Biochemist: The target is large ribosomal subunit protein uL29 from unclassified Candidatus Peregrinibacteria, possibly one domain of it: MLSSQEIKQVESKELLREVEKVKQELDQLVLQNSVGQLKETSKIRQNKHYLARLLTESNRRKNQNLNPK

The starting binder is an antibody Fv: VH: EVQLVESGGGLVQPDGSLRLSCAVSGYSDIDKLDWNWIRQTPGKGLEWVASVIFNDITSYNPSVKGRITISRDGSKNTFYLQMNSLRAEDTAVYYCAKANRIDFADVFDVWGQGTLVTVSS VL: DIQLTQSPSSLSASVGDRVTITCRASKSVSYGFFNRLNWYQQKPGRAPKLLIYAASNLQSGVPSRFSGSGSGTDFTLTISSLQPEDFATYYCQQDRNYSYTFGQGTKVEIK

Predicted complex (target, then binder):
């Protein structure tokens, strides 16, 4: 996963790609957990936190484009 | 089990065009996964070319951007590589591959057998 | 772009030998505790096959004689006791900056 500083440096198209890949991994982990096949359940929380950081930066960029200062 | 079969390779003239196909079997919804083209030459080895992922997000190696387009057709369970303005350096074996994210690593876990594209001089 | 340099480019070994292959990245491929470096095996006329993901994790169905280690810029693939089916070319691959790159390969040949 990227650090918060690295997330700020990622181009918008690659940030969107990373968001979609994390969503995909998170969906797989949730499914594995629901059938009792997930060994490390902390991975779900780690992916949720990472996704939240990515979405925060994505929304920041959308707001800058809509409300330039 | 997911299987990938490439087709559409062959001999093509410089500045020509070619469309490669990757038929997917063992999975019924290709719109939800991460699909890639990777090529291999003796000189440059393995080189990632393009990907298409969930929500039709595409990415391209800068070396081919503007000449090459990845796409998919869920109704045919197939994804494609459209190659235009072909050059000698595009001569390679082209693999289609499925990527998967495991523990924050992106891996190519399923590959086709490859199709040869030769751009004559 | 992150360039990957493998060493050696080729080697000759006998069945039963311990083989070590290195991969050096031009920039760190680690994010915190996670290493975004993977290893593949390729036999002539065949597609690459995943061996190791995230530096040290063995892919399902891969024999335990294969192992991976390293962090940051320096990574190692080890075959503890070379078998006849292990004569192949080995590639490292990084996935850090959404631009997948591969090492140039290490050919393992029979002595």
């Amino acid at each position: 996963m990227l650090s918060s500083q690295e997330i700020k440096q990622v181009e918008s198209k690659e940030l969107l790609r990373e968001v979609e890949k994390v969503k995909q991994e998170l969906d797989q982990l949730v499914l594995q957990n629901s059938v009792g096949q997930l060994k490390e359940t902390s991975k779900i929380r780690q992916n949720k936190h990472y996704l939240a950081r990515l979405l925060t930066e994505s929304n920041r960029r959308k707001n800058q484009n809509l409300n330039p200062k | 089990e997911v299987q990938l079969v490439e087709s559409g390779g062959g001999l093509v003239q410089p500045d020509g065009s070619l469309r490669l196909s990757c038929a997917v079997s063992g999975y019924s919804d290709i719109d939800k996964l991460d699909w890639n083209w990777i090529r291999q030459t003796p000189g440059k080895g393995l080189e990632w070319v393009a990907s298409v992922i969930f929500n039709d997000i595409t990415s391209y190696n800068p070396s081919v951007k503007g000449r090459i387009t990845i796409s998919r057709d869920g109704s045919k369970n197939t994804f494609y590589l459209q190659m235009n303005s072909l050059r000698a350096e595009d001569t390679a074996v082209y693999y289609c591959a499925k990527a998967n994210r495991i523990d924050f690593a992106d891996v190519f876990d399923v590959w086709g057998q490859g199709t040869l594209v030769t751009v004559s001089s | 772009d992150i360039q990957l340099t493998q060493s050696p480019s080729s080697l000759s070994a006998s069945v039963g030998d311990r083989v070590t292959i290195t991969c050096r990245a031009s920039k760190s491929v680690s994010y915190g505790f996670f290493n975004r470096l993977n290893w593949y095996q390729q036999k002539p006329g065949r597609a690459p096959k995943l061996l190791i993901y995230a530096a040290s994790n063995l892919q399902s169905g891969v024999p335990s004689r294969f192992s991976g280690s390293g962090s940051g810029t320096d990574f190692t693939l080890t075959i503890s006791s070379l078998q006849p089916e292990d004569f192949a070319t080995y590639y490292c691959q990084q996935d850090r900056n959404y631009s997948y790159t591969f090492g140039q390969g290490t050919k393992v040949e029979i002595k």

Where do they meet?

Structural biologist: Mainly along a charged helical stretch of the target, K13 to Q28, flanked by its N-terminus and by helical residues K43 to Y50. Target residues go unprefixed, H: and L: mark the binder's heavy and light chains, and numbering is sequential along each. Every structure and outcome here is a model's prediction, plausible but never measured.

Biochemist: Is H:R101Y, in CDR-H3, a gain or a loss for binding?

Structural biologist: A predicted loss. The arginine forms a salt bridge with E18 and lies against K21 and E25. With tyrosine, the model finds no reliable pose, perhaps because a neutral ring cannot replace that charge pairing.

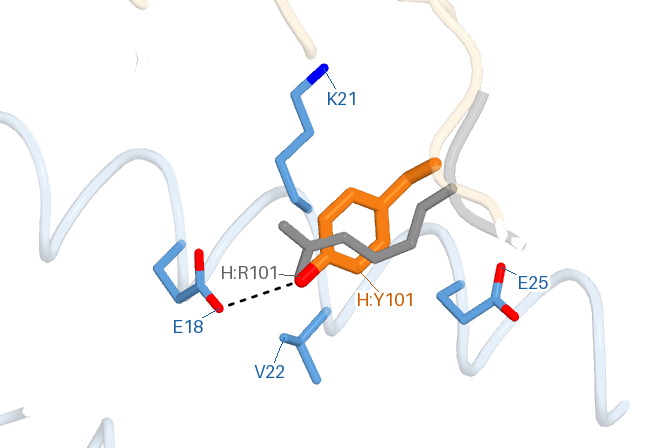
H:R101Y beside E18, K21, V22 and E25, with the old side chain gray, the new one orange and target residues blue. Only one of the repeated predictions is pictured each time, with dashes for its possible hydrogen bonds; the text follows the consensus of the predictions, so the two can differ.

Biochemist: How would binding shift with L:Y31E, in CDR-L1?

Structural biologist: It would probably not shift. Glutamate rests on M1 and L2 as tyrosine does and adds a hydrogen bond to the M1 backbone, but nearby E6 may repel it. We keep the starting sequence as the working design.

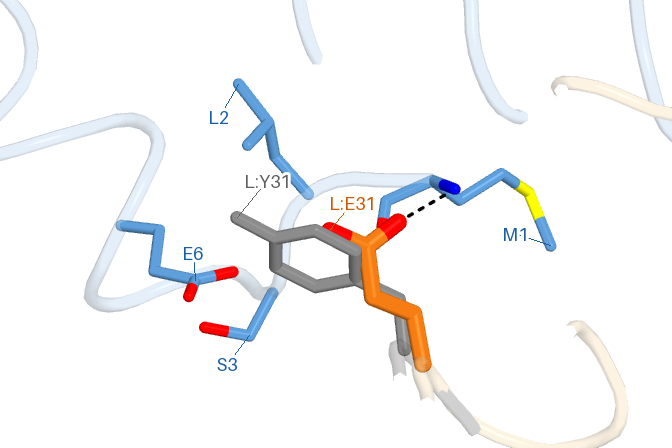
L:Y31E with target residues M1, L2, S3 and E6.

Biochemist: What does H:F54L + H:A99T + L:Y31E do to affinity?

Structural biologist: Reduces it sharply, by prediction. Beforehand, H:F54 in CDR-H2 touches E20, H:A99 in CDR-H3 has no steady contact, and L:Y31 covers M1 and L2. The variant has no dependable pose, so I cannot single out a cause.

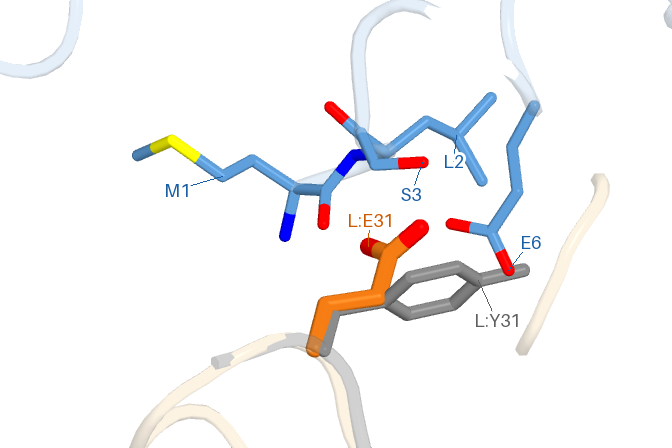
L:Y31E laid onto the earlier design's pose, near M1, L2, S3 and E6.

Biochemist: Is H:D34E + L:Y31E + L:F34V a gain or a loss?

Structural biologist: A computed gain, and it becomes the working design. In CDR-H1, H:D34 pairs with K21, while the longer glutamate reaches R17 too. L:E31 hydrogen-bonds to the M1 backbone, and L:V34 only grazes M1, where phenylalanine sat against it. The added salt bridge may help, but the credit belongs to the set.

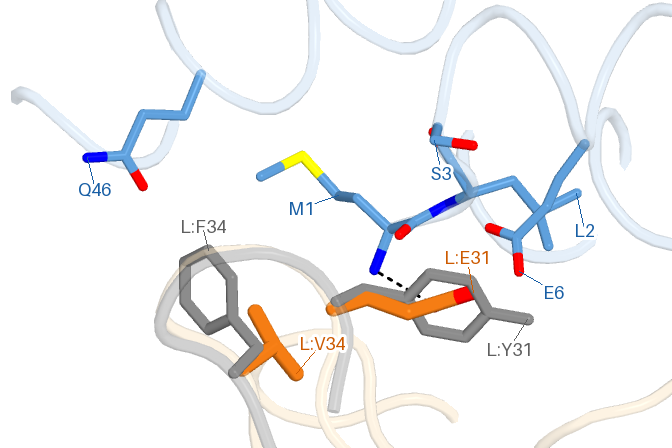
L:Y31E and L:F34V with M1, L2, S3, E6 and Q46.

Biochemist: How would binding respond to H:R101E + H:D103Y + L:Y98H?

Structural biologist: It would likely weaken greatly, with no trustworthy pose left. The edits remove the charges that pair H:R101 with E18 and H:D103 with K43, and replace the CDR-L3 tyrosine lying on L2, V10 and E14. An acid facing E18 and E25 looks unfavorable, though the effects cannot be separated.

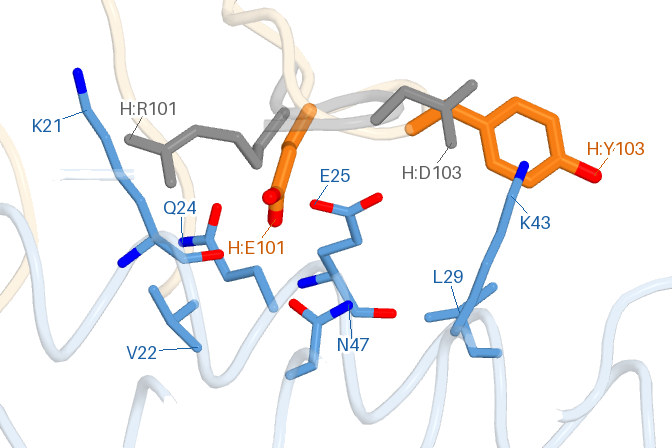
H:R101E and H:D103Y laid onto the earlier design's pose, near K21, Q24, E25, K43 and N47.

Biochemist: What does L:V34A do to affinity?

Structural biologist: Leaves it about the same in the model, so valine stays. Either side chain merely brushes M1, suggesting there is little to lose. Neighboring L:F33 picks up M1 and Q46, while H:I53 leaves E20.

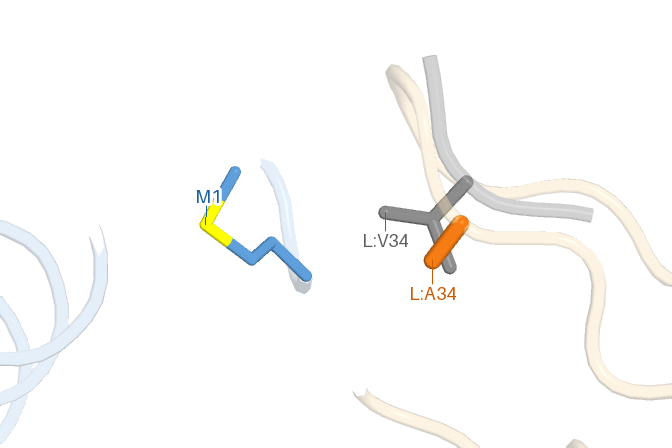
L:V34A beside target residue M1.

Biochemist: Gain or loss for H:R101H?

Structural biologist: A large predicted loss, with no convincing pose. Histidine is shorter and mostly neutral, so it probably cannot sustain the bridge to E18. Like tyrosine, it may also fit less well along K21 and E25.

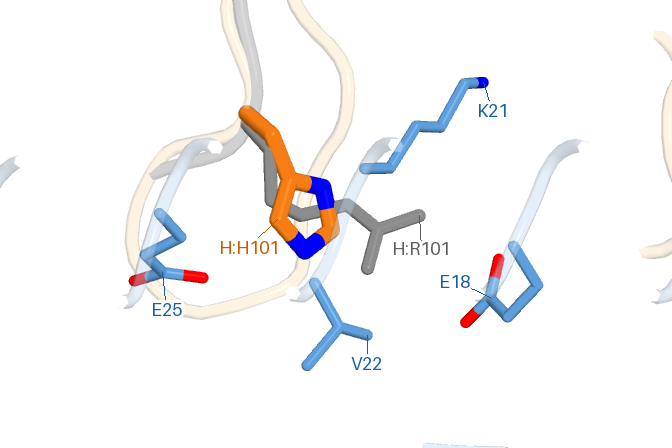
H:R101H laid onto the earlier design's pose, near E18, K21, V22 and E25.

Biochemist: Would binding shift with L:R36Y, in CDR-L1?

Structural biologist: Probably not, and it is not kept. This arginine pairs with E18 in the starting design, but by now only skims E18 and M1. Tyrosine hydrogen-bonds to the M1 backbone, while gains and losses elsewhere seem to cancel.

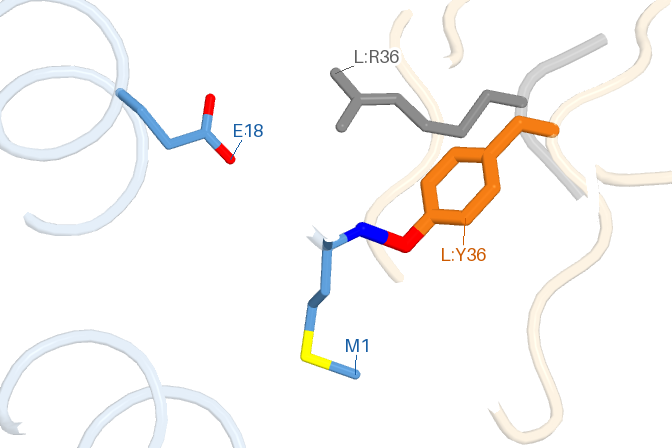
L:R36Y with target residues M1 and E18.

Biochemist: What does H:F54L alone do to affinity?

Structural biologist: Raises it, the model predicts, and we carry it forward. Leucine leans on E20 as phenylalanine does, so the ring seems dispensable. L:E31 also gains a backbone-to-backbone hydrogen bond with M1, though the local contacts do not explain the improvement.

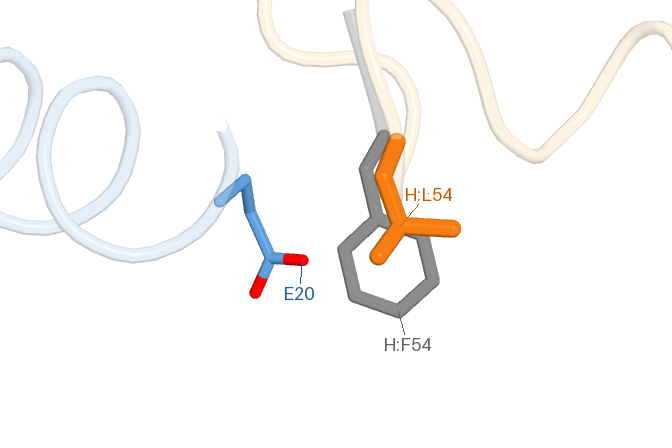
H:F54L beside target residue E20.

Biochemist: Is H:N55Q, next door in CDR-H2, a gain or a loss?

Structural biologist: A predicted gain, and it joins the working design. Neither amide touches the target steadily, so the contacts offer no reason.

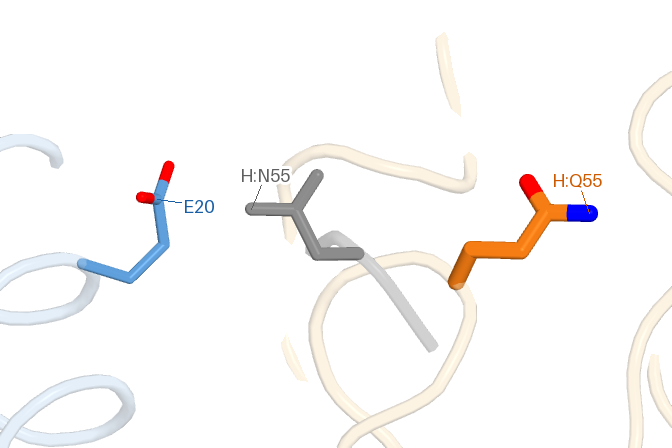
H:N55Q with target residue E20.

Biochemist: How would binding change with H:L33Y + H:E34D + H:D56G?

Structural biologist: It would likely weaken severely, and no credible pose emerges. H:L33 rests on Q24, H:E34 bridges R17 and K21, and H:D56 has no lasting contact. The shorter acid may lose R17, but the starting design docks with aspartate there, so the bulkier ring or flexible glycine may matter too.

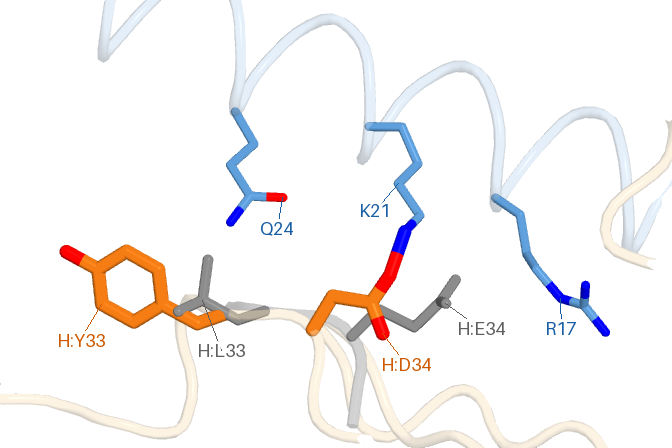
H:E34D and H:L33Y with R17, K21 and Q24.

Biochemist: What does H:F104Y, in CDR-H3, do to affinity?

Structural biologist: Reduces it, in the prediction. Phenylalanine nestles against M1, N47 and Y50. Tyrosine keeps M1, N47 and the backbone hydrogen bond to E25, and adds a hydrogen bond to N47, but loses Y50. That aromatic contact may be worth more than the new bond.

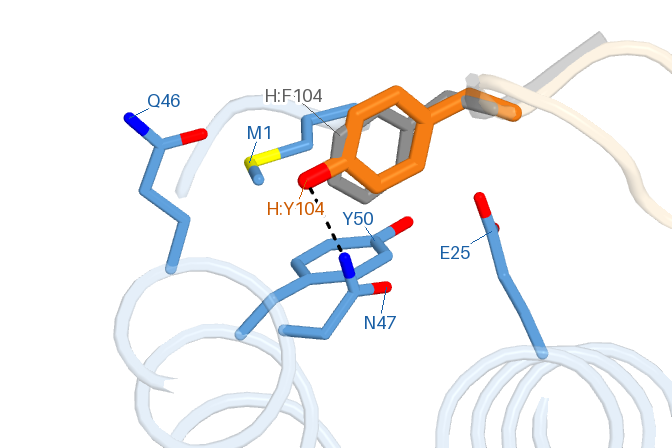
H:F104Y among M1, E25, Q46, N47 and Y50.

Biochemist: Is H:N100S, in the same loop, a gain or a loss?

Structural biologist: A modelled loss. Asparagine hydrogen-bonds to Q28, whereas serine just grazes Q24, and H:L33 loses its contact with Q24. Serine is probably too short to engage these glutamines.

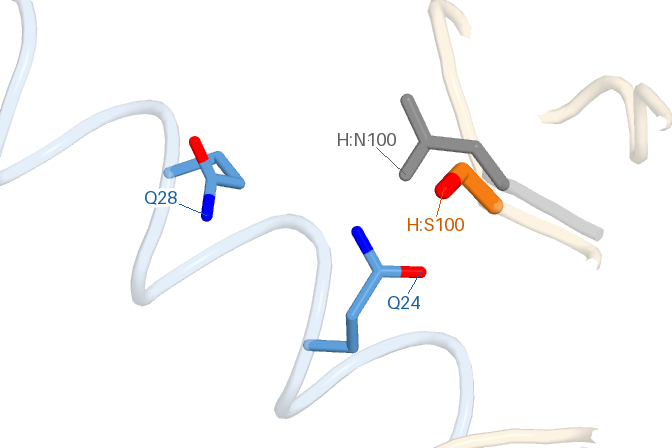
H:N100S with target residues Q24 and Q28.

Biochemist: How would binding shift with L:Y100R, in CDR-L3?

Structural biologist: It would likely weaken. Tyrosine hydrogen-bonds to R17, while arginine sets a positive charge beside it. H:D106 gains a salt bridge with R17 but no longer lies against K21. Repulsion is the plausible cause.

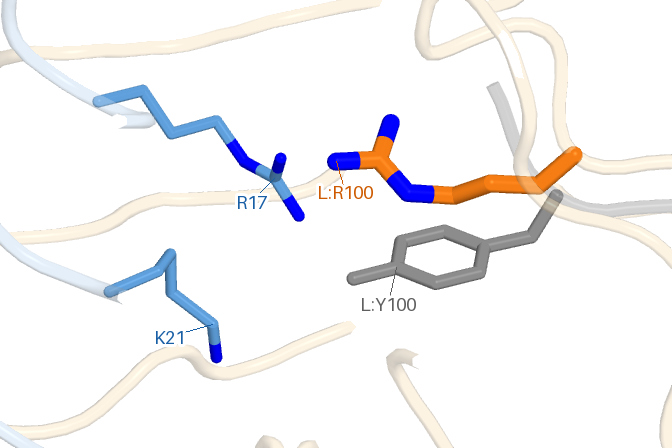
L:Y100R with target residues R17 and K21.

Biochemist: What does H:A99T alone do to affinity?

Structural biologist: Raises it, by prediction, and it is kept. Alanine has no steady contact, while threonine brushes K21, and H:E34 now settles against that lysine. Hydrogen bonds from H:N100 to Q28 and L:Y100 to R17 disappear, so the contacts explain the gain only partly.

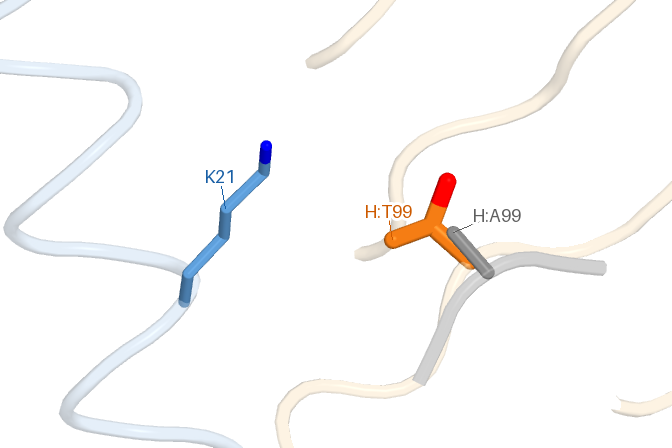
H:A99T beside target residue K21.

Biochemist: Which design comes out best overall?

Structural biologist: The one carrying H:D34E + H:F54L + H:N55Q + H:A99T + L:Y31E + L:F34V: VH: EVQLVESGGGLVQPDGSLRLSCAVSGYSDIDKLEWNWIRQTPGKGLEWVASVILQDITSYNPSVKGRITISRDGSKNTFYLQMNSLRAEDTAVYYCAKTNRIDFADVFDVWGQGTLVTVSS VL: DIQLTQSPSSLSASVGDRVTITCRASKSVSEGFVNRLNWYQQKPGRAPKLLIYAASNLQSGVPSRFSGSGSGTDFTLTISSLQPEDFATYYCQQDRNYSYTFGQGTKVEIK

Its modelled interface is confident, and its predicted binding is far better than the start's. It includes H:F54L + H:A99T + L:Y31E, which fares badly on the starting sequence, so an edit's value appears to depend on its background.

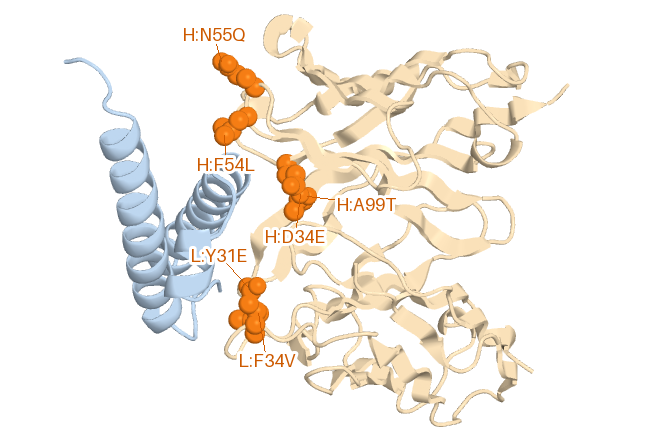
The whole final complex, with the target pale blue, the binder pale orange and side chains that differ from the start as orange spheres.

Biochemist: So what does this target want from a binder?

Structural biologist: The predictions favor complementary charges along its helix: arginine at H:101 for E18, glutamate at H:34 for R17 and K21, and aspartate at H:106 for K21. At the edges, H:D103 pairs with K43 and L:R96 with E6, though these pairings and the one at H:106 are not tested singly.

They also favor phenylalanine at H:104 against M1, N47 and Y50, leucine at H:54 on E20, asparagine at H:100, which ends up bonded to Q24, and tyrosine at L:100, which ends up bonded to K21. Glutamine at H:55 and threonine at H:99 help for less clear reasons, while L:31, L:34 and L:36 look tolerant.

They argue against a ring at H:101, a hydroxyl on the H:104 ring, a shorter side chain at H:100, and a positive charge at L:100 beside R17.